Changes to a nanobody modeled against a class IV aminotransferase

The target was a class IV aminotransferase from the Terrabacteria group, possibly one domain of the protein: MKNQLVIHDGFSLNQSDFLLLETILWQAHDGYFVLDYHLQRLKNSAIYFDFSVDINSLKTQLNKLAESFLNQAYKVRLLLNSDGEITYQTMSLSPVKNQELVKLGMCCTPVDSTNIFLYHKTTNRQVYEIAKAAFPDCDDVLLWNERGEITETSIGNIVVELNGELLTPPVKCGLLAGTFRANLLDKGKIREEIMTMETLKYSNRIYIINSVKKWREAVLISH

The starting binder was a 124-residue nanobody: QVQLQESGGGLVQAGGSLRLSCAASGRTSDIFNMGWFRQAPGKEREFVAAVRWDLGSTYYADSVKGRFTISRDNAKNTVFLQMNSLKPEDTAVYYCAGNETPGNYSSSSSYDYWGKGTQVTVSS

Computed backbone of the complex, before any changes:
Amino acid sequence: MKNQLVIHDGFSLNQSDFLLLETILWQAHDGYFVLDYHLQRLKNSAIYFDFSVDINSLKTQLNKLAESFLNQAYKVRLLLNSDGEITYQTMSLSPVKNQELVKLGMCCTPVDSTNIFLYHKTTNRQVYEIAKAAFPDCDDVLLWNERGEITETSIGNIVVELNGELLTPPVKCGLLAGTFRANLLDKGKIREEIMTMETLKYSNRIYIINSVKKWREAVLISH
Amino acid sequence: QVQLQESGGGLVQAGGSLRLSCAASGRTSDIFNMGWFRQAPGKEREFVAAVRWDLGSTYYADSVKGRFTISRDNAKNTVFLQMNSLKPEDTAVYYCAGNETPGNYSSSSSYDYWGKGTQVTVSS
């Protein structure tokens, strides 16, 4: 009956066009990695978009799901719709050797730091998909905003090693507040700093972080 | 969280060899580096060797290059220090250490977990 445009903070699109999502590492003997950070982020996004969610029921469902796990590690993908319905997808992870360096292409155009879908983990990923399509020979892309500030990649947050320090861009640059990023900040292992391409030129190393792969070293490919 | 237990220390003649072991237990999936430090009486704790857990890259203090070899057994969460051509100045308590982040592998402040140490004594 009613098509309602939701107009808040520049957002005018139909909110039912996307799902909220979380991707969580489970490991034998350790359980769900940084689970409380994942649940808090999901709850915050659900409140923002007016989605229903029952966090206690979700914890119960996740614990029951893990009773079926036979392998040493799983990636659990959780999808939440606006009515509070949840779908789970699980994938066993192989304990193979760590991956090679991630090849990053520098995105050709800035992201718009006012784009709300940068700040929430959703199925609306057009910003990342468009950016990656320009770099078929790279593994991922390094994004930056309209102020020339480095933000993130499509698969994780950025950490730069510079002069013995581990630095990560602040969320206000236009990036997702990663759960592993949040855990590392709370432990005092990394700190926020606004960074530019100039900063990267003088860095010792670049890392991509997320809660599934944790740390992956990356190299920026000049084109 | 992560506990580290060294073994393999002892008394050895100059020019001899020893092999130290460090077993890690607990939440070992987060380990980024494992390393060895040593402290002689009246001296500051100093870096000996480190191995990057994911890539296997190794690093050595100049004083031990060519004589010591660090290695790992990922299946057993164990790191080893093979010490050859030992000198009296290698006499120290040897500590195993581990961390969860990249950083200066040669700085003791970059390490989060420490063993209790094992004594190595090299007689002349």
């Amino acid at each position: 009956m009613k098509n309602q445009l939701v107009i808040h903070d520049g957002f005018s699109l139909n909110q039912s066009d996307f799902l909220l999502l979380e991707t969580i590492l489970w490991q034998a003997h350790d359980g769900y990695f940084v689970l409380d950070y994942h649940l808090q982020r999901l709850k915050n996004s659900a409140i923002y978009f007016d989605f229903s969610v029952d966090i206690n029921s979700l914890k119960t469902q996740l614990n029951k799901l893990a009773e079926s796990f036979l392998n040493q590690a799983y990636k659990v993908r959780l999808l939440l719709n606006s009515d509070g319905e949840i779908t789970y997808q699980t994938m066993s992870l192989s304990p193979v050797k760590n991956q090679e360096l991630v090849k990053l292409g520098m995105c050709c155009t800035p992201v718009d730091s006012t784009n709300i879908f940068l700040y929430h983990k959703t199925t609306n990923r057009q910003v990342y998909e468009i950016a990656k399509a320009a770099f078929p020979d790279c593994d991922d892309v390094l994004l930056w905003n309209e102020r020339g500030e480095i933000t993130e990649t499509s698969i994780g947050n950025i950490v730069v090693e510079l002069n013995g320090e581990l630095l990560t861009p602040p969320v206000k640059c236009g990036l997702l507040a990663g759960t592993f990023r949040a855990n590392l900040l709370d432990k005092g292992k990394i700190r926020e700093e606004i960074m530019t391409m100039e900063t990267l030129k003088y860095s010792n190393r670049i890392y991509i972080i997320n809660s599934v792969k944790k740390w992956r070293e990356a190299v920026l490919i000049s084109h | 969280q992560v506990q580290l237990q060294e073994s393999g220390g002892g008394l050895v003649q100059a020019g001899g060899s020893l092999r130290l072991s460090c077993a890690a237990s607990g939440r070992t999936s987060d380990i980024f580096n494992m390393g060895w430090f040593r402290q002689a009486p009246g001296k500051e704790r100093e870096f000996v060797a480190a191995v990057r857990w994911d890539l296997g890259s190794t690093y050595y203090a100049d004083s031990v290059k060519g004589r010591f070899t660090i290695s790992r057994d990922n299946a057993k969460n164990t790191v080893f220090l093979q010490m050859n051509s030992l000198k009296p100045e290698d006499t120290a308590v040897y500590y195993c250490a581990g961390n969860e982040t990249p950083g200066n592998y040669s700085s003791s402040s970059s390490y989060d977990y420490w063993g209790k140490g094992t004594q190595v004594t090299v007689s002349s």

The site combined strand residues of the target (Q27, D30, L166, Y207, W215) with nearby lysines (K187, K189, K214). CDR1 lay against Q27, D30, K214 and W215, while CDR3 covered L166, Y207 and W215 and formed salt bridges with K187 and K189. Both chains are numbered sequentially, without an antibody numbering scheme.

All structures and binding outcomes were computed, not measured. Each mutant was made from, and compared with, the best design up to that point, called the working design.

(1) Introduced into the starting design, D30S+D54Y was predicted to impair binding. Binder D30 in CDR1 had formed a salt bridge with target K214, whereas D54 in CDR2 had no consistent partner. The mutant could not be placed reliably on the target. Losing the charge pair may have mattered, although the added tyrosine could also have been responsible.

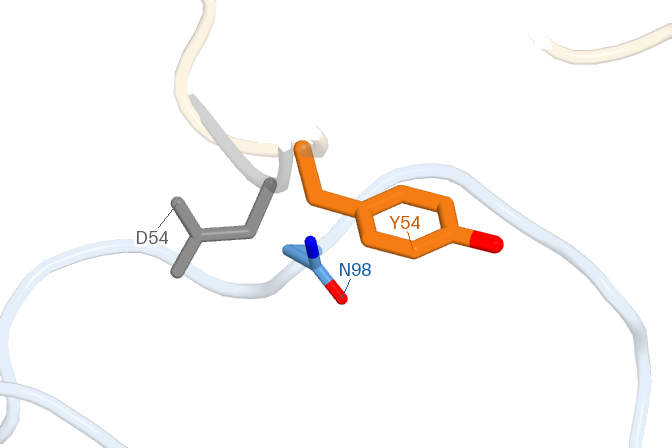
D54Y laid onto the earlier design's pose near target N98, with the old side chain gray, the new one orange and target residues blue. These views use one predicted model apiece and draw its polar contacts as dashes; the text goes by what most predictions agree on, which may be fewer bonds.

(2) With P102M+G103V in the sequence, predicted affinity was lower. In CDR3, P102 had rested against target L166, Y207 and W215, and G103 had only grazed E161. No dependable complex emerged. A flexible methionine may have been a poor substitute for the compact proline ring, but its effect could not be separated from that of the valine.

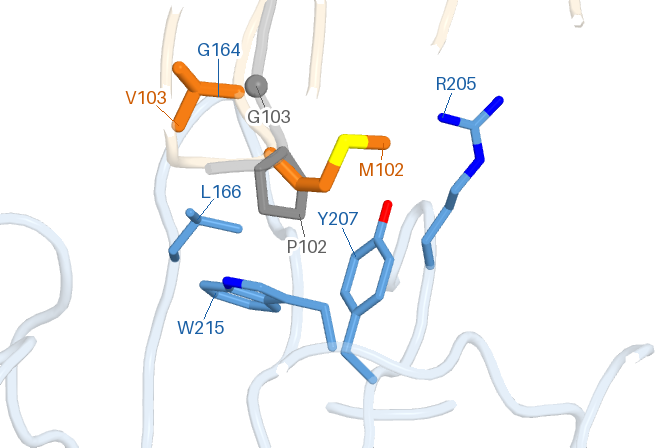
P102M+G103V laid onto the earlier design's pose, with target L166, Y207 and W215.

(3) The D30A+T101E mutant's computed affinity decreased. Alanine removed the binder's charge partner for target K214, and glutamate replaced a CDR3 threonine that had packed against K189 and W215. The binding mode became uncertain. Despite the nearby lysines, a carboxylate may have been costly to bury beside tryptophan. The starting design was kept.

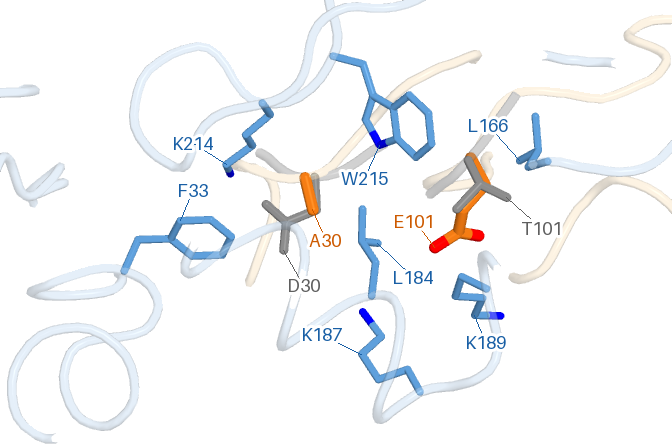
D30A+T101E with target K187, K189, K214 and W215.

(4) G103L greatly improved predicted engagement of the target. Where glycine had scarcely reached target E161, leucine packed against both E161 and L166. It probably filled unused space, covering L166 and the nonpolar stem of the glutamate. This gain belonged to a single change, and the mutant became the working design.

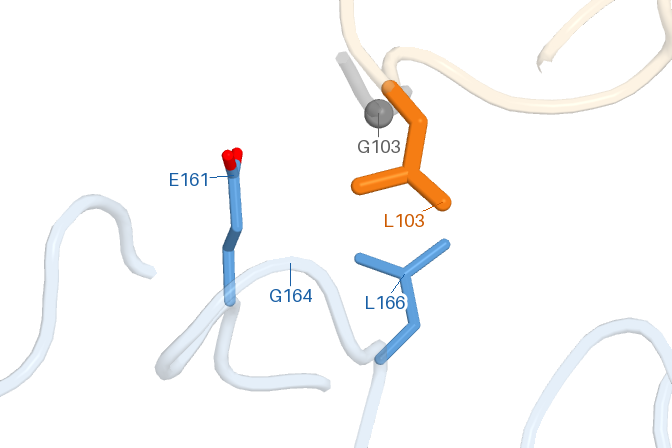
G103L with target E161, G164 and L166.

(5) The F32Y+L55V mutant was expected to bind more tightly than the working design. In CDR1, tyrosine preserved the aromatic packing of F32 on target W215. In CDR2, L55 had contacted target V96 and Q99, and the shorter valine met K97 and Q99. Binder T28 also gained a backbone hydrogen bond to target D30, suggesting a small adjustment in fit. Neither change could be credited alone, and both were carried forward.

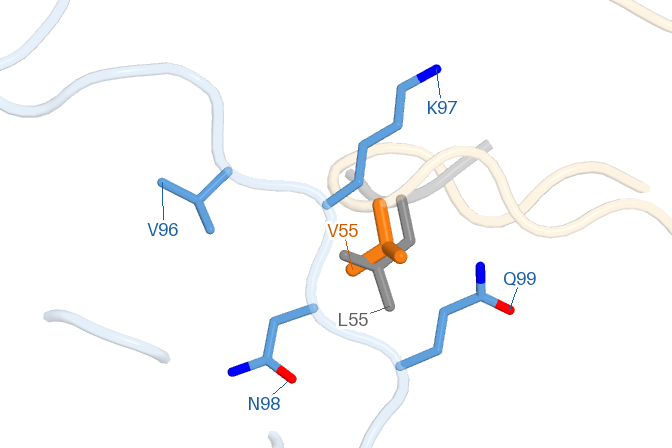
L55V with target V96, K97, N98 and Q99.

(6) Modeled in complex with the target, D54A+V55A appeared to be a much weaker binder. Position 54 remained in marginal contact with target V96, while A55 kept Q99 but lost K97. Two hydrogen bonds also disappeared, from binder T28 to target D30 and from binder R52 to the backbone of target W215. Trimming CDR2 may therefore have loosened the fit well beyond the changed residues.

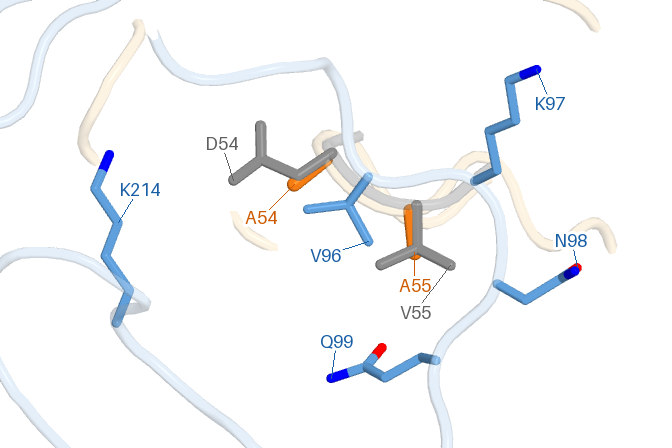
D54A+V55A with target residues V96 through Q99.

(7) Placed in the working design, Y32R was predicted to impair binding severely. Y32 had packed on target W215, and with arginine no trustworthy pose was obtained. Arginine can stack on tryptophan, but here it apparently could not replace an aromatic ring, perhaps because it brought positive charge close to target R216. Both phenylalanine and tyrosine had supported this contact.

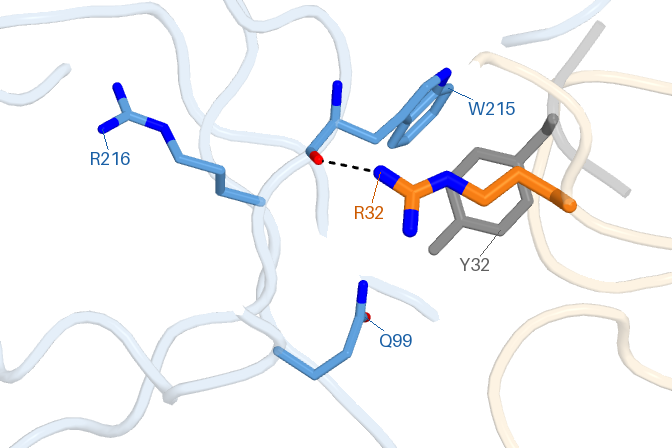
Y32R with target Q99, W215 and R216.

(8) Once S29K+L103I was in the sequence, modeled affinity was far lower. S29 in CDR1 had hydrogen bonded to target D30 through both side chain and backbone, and to K214 through its backbone. Lysine still packed on D30 but kept only the K214 bond. I103 added target G164 and E165 to the leucine's contacts, yet the hydrogen bonds from binder T28 to target D30 and from binder N77 to target H29 were lost. Broader contact at 103 evidently did not compensate for the disturbance around CDR1.

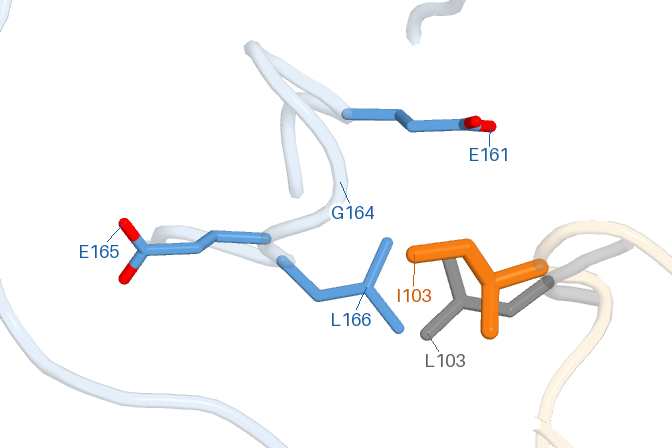
L103I with target E161, G164, E165 and L166.

(9) The S29I+L103I mutant's predicted affinity decreased. I29 kept both backbone hydrogen bonds and packed against target Q27, D30, F33 and K214, but lacked the serine hydroxyl that had bonded to D30. I103 made the same contacts as in mutant 8, and the T28 and N77 bonds were again lost. Because the two mutants differed only at 29, the milder loss here suggested that isoleucine was better tolerated than lysine, which may have been repelled by target K214. The cost of L103I itself remained unknown.

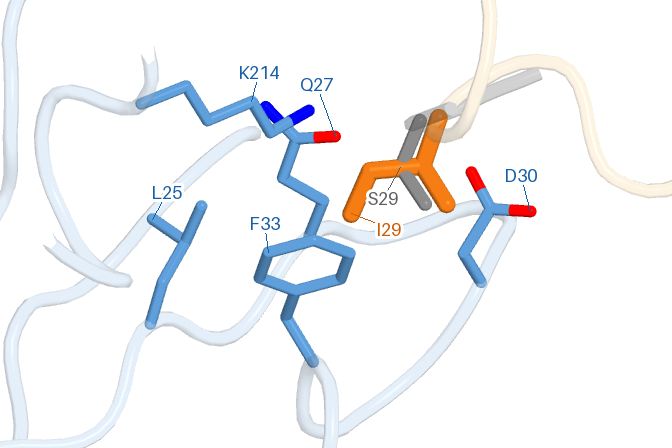
S29I with target Q27, D30, F33 and K214.

(10) E100N+L103F sharply reduced computed engagement of the target. E100 in CDR3 had formed a salt bridge with target K187 and packed on K189, while L103 had covered E161 and L166. The mutant had no well-defined pose. Neutral asparagine could not preserve the charge pair, and phenylalanine may have been too bulky for the leucine's space; either could account for the result.

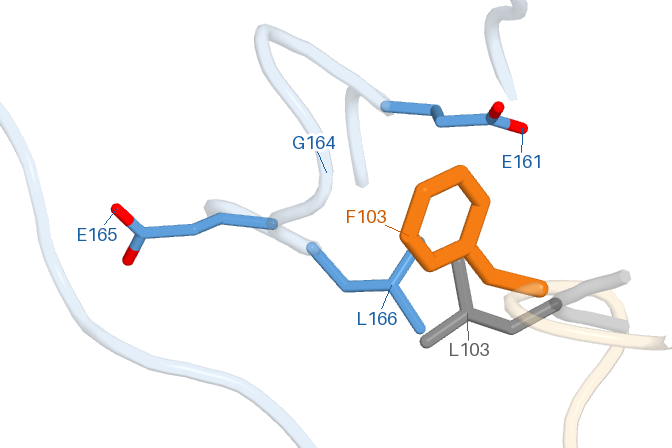
L103F with target E161, G164, E165 and L166.

(11) The V55I+P102A mutant was expected to bind far less tightly than the working design. V55 had lain against target K97 and Q99, and P102 against Y207 and W215. The model gave no reliable placement. Since position 55 had already accommodated both leucine and valine, loss of the proline's packing and backbone restraint was the likelier cause, though it was not tested alone.

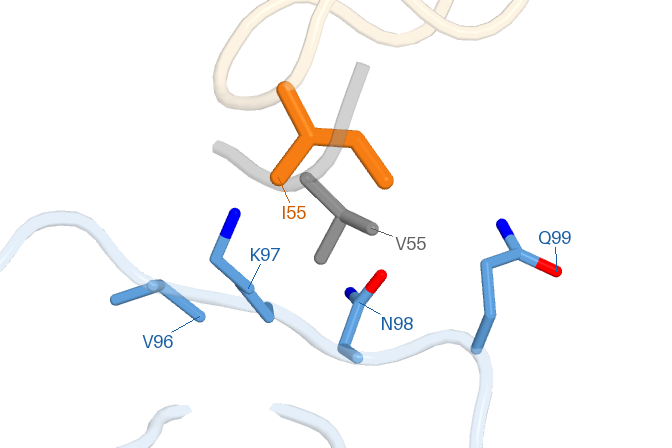
V55I with target V96, K97, N98 and Q99.

(12) In the model, S29Y+T101F appeared to be a much weaker binder. S29 had been hydrogen bonded to target D30 and K214, and T101 had nestled among L166, K189 and W215. No credible complex was obtained. Both changes put large rings in place of small, closely surrounded side chains, so crowding at either position was plausible.

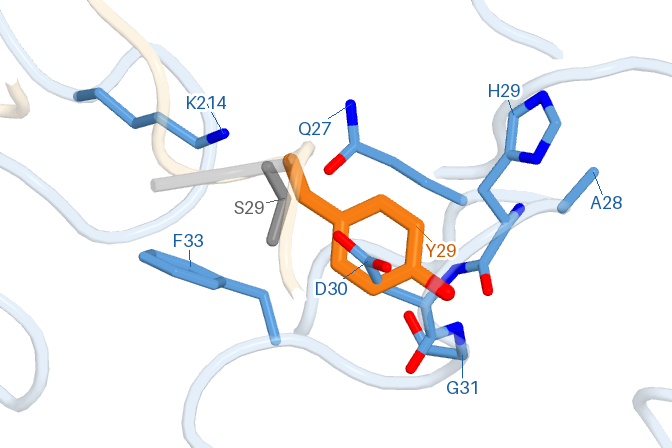
S29Y laid onto the earlier design's pose, with target Q27, H29, D30, F33 and K214.

(13) Introduced alone, T101M was predicted to impair binding severely. The threonine had packed against target L166, K189 and W215, and with methionine the binder's position was unresolved. This isolated position 101 as sensitive. The results with glutamate, phenylalanine and methionine were all consistent with a space suited to a short, branched side chain.

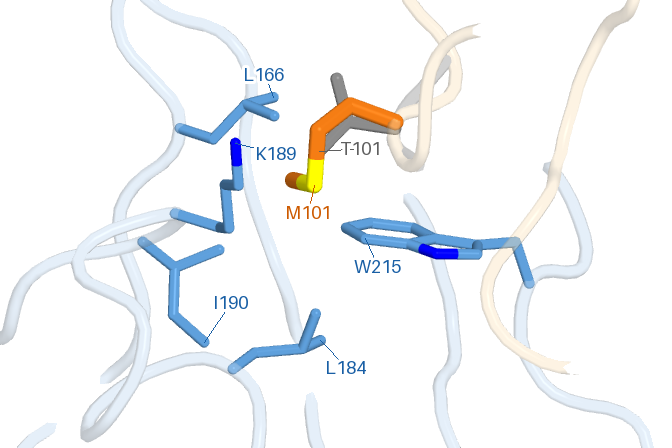
T101M with target L166, K189 and W215.

(14) With Y105P+S110N in the sequence, predicted affinity was higher. Neither CDR3 position made a lasting contact with the target before or after, so the contacts did not explain the gain. Proline may have stiffened the loop in a favorable shape, but the two changes were not separated. The mutant became the working design.

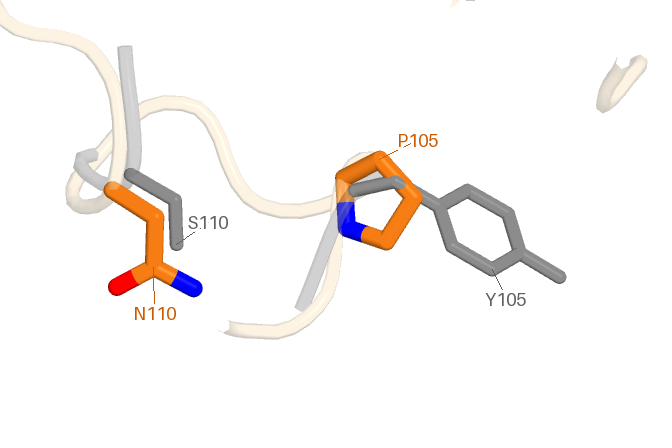
Y105P+S110N, with no target residue close enough to be drawn.

(15) The G26K+D112I mutant's computed affinity decreased greatly. G26 in CDR1 had brushed target D30, and lysine found no stable partner. In CDR3, I112 only grazed target K189, with which D112 had formed a salt bridge. Binder E100 switched its salt bridge from K187 to K189, T101 lost its packing on W215, and T28 lost its backbone bond to target D30. The pattern suggested that two acids were needed to hold both lysines, although G26K may also have contributed.

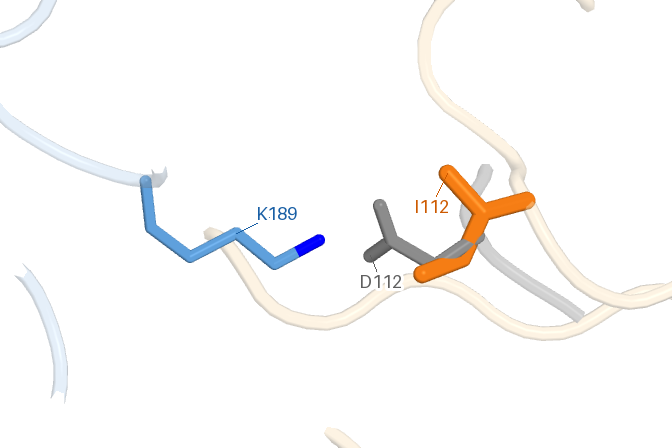
D112I with target K189.

The best design overall was mutant 14, which carried F32Y+L55V+G103L+Y105P+S110N. Its interface was modeled with confidence, and its predicted binding was far better than that of the starting design.

Final sequence: QVQLQESGGGLVQAGGSLRLSCAASGRTSDIYNMGWFRQAPGKEREFVAAVRWDVGSTYYADSVKGRFTISRDNAKNTVFLQMNSLKPEDTAVYYCAGNETPLNPSSSSNYDYWGKGTQVTVSS

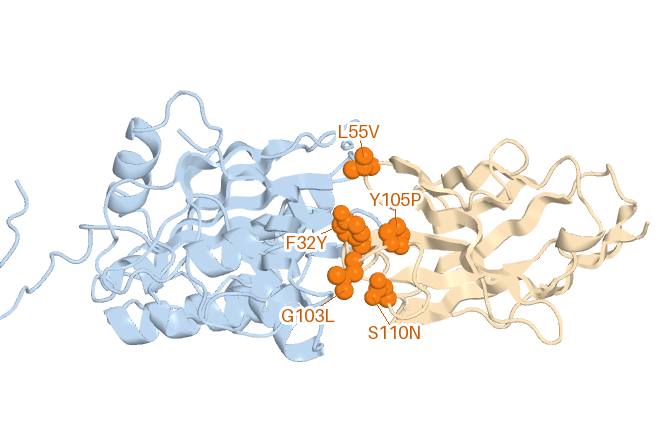
The whole final complex, with the target pale blue, the binder pale orange and side chains that differ from the start as orange spheres.

The predictions favored close, well-sized packing around target W215, Y207 and L166. On the binder, this meant an aromatic ring at 32, a short threonine at 101, proline at 102 and leucine at 103, the clearest single gain. They also favored acids facing the target's lysines: in the final model, binder D30 and E100 paired with K187, and D112 with K189. At the edges, a small hydrogen-bonding serine at 29 and the T28 backbone engaged target D30, while a medium aliphatic residue at 55 met the loop from V96 to Q99. P105 and N110 were favored as a pair without touching the target.

The predictions argued against arginine at 32 and longer side chains at 101. On the less direct evidence of paired changes, they also disfavored removing the acids at 30, 100 or 112, replacing P102, enlarging S29, substituting isoleucine or phenylalanine for L103, and trimming positions 54 and 55 to alanine.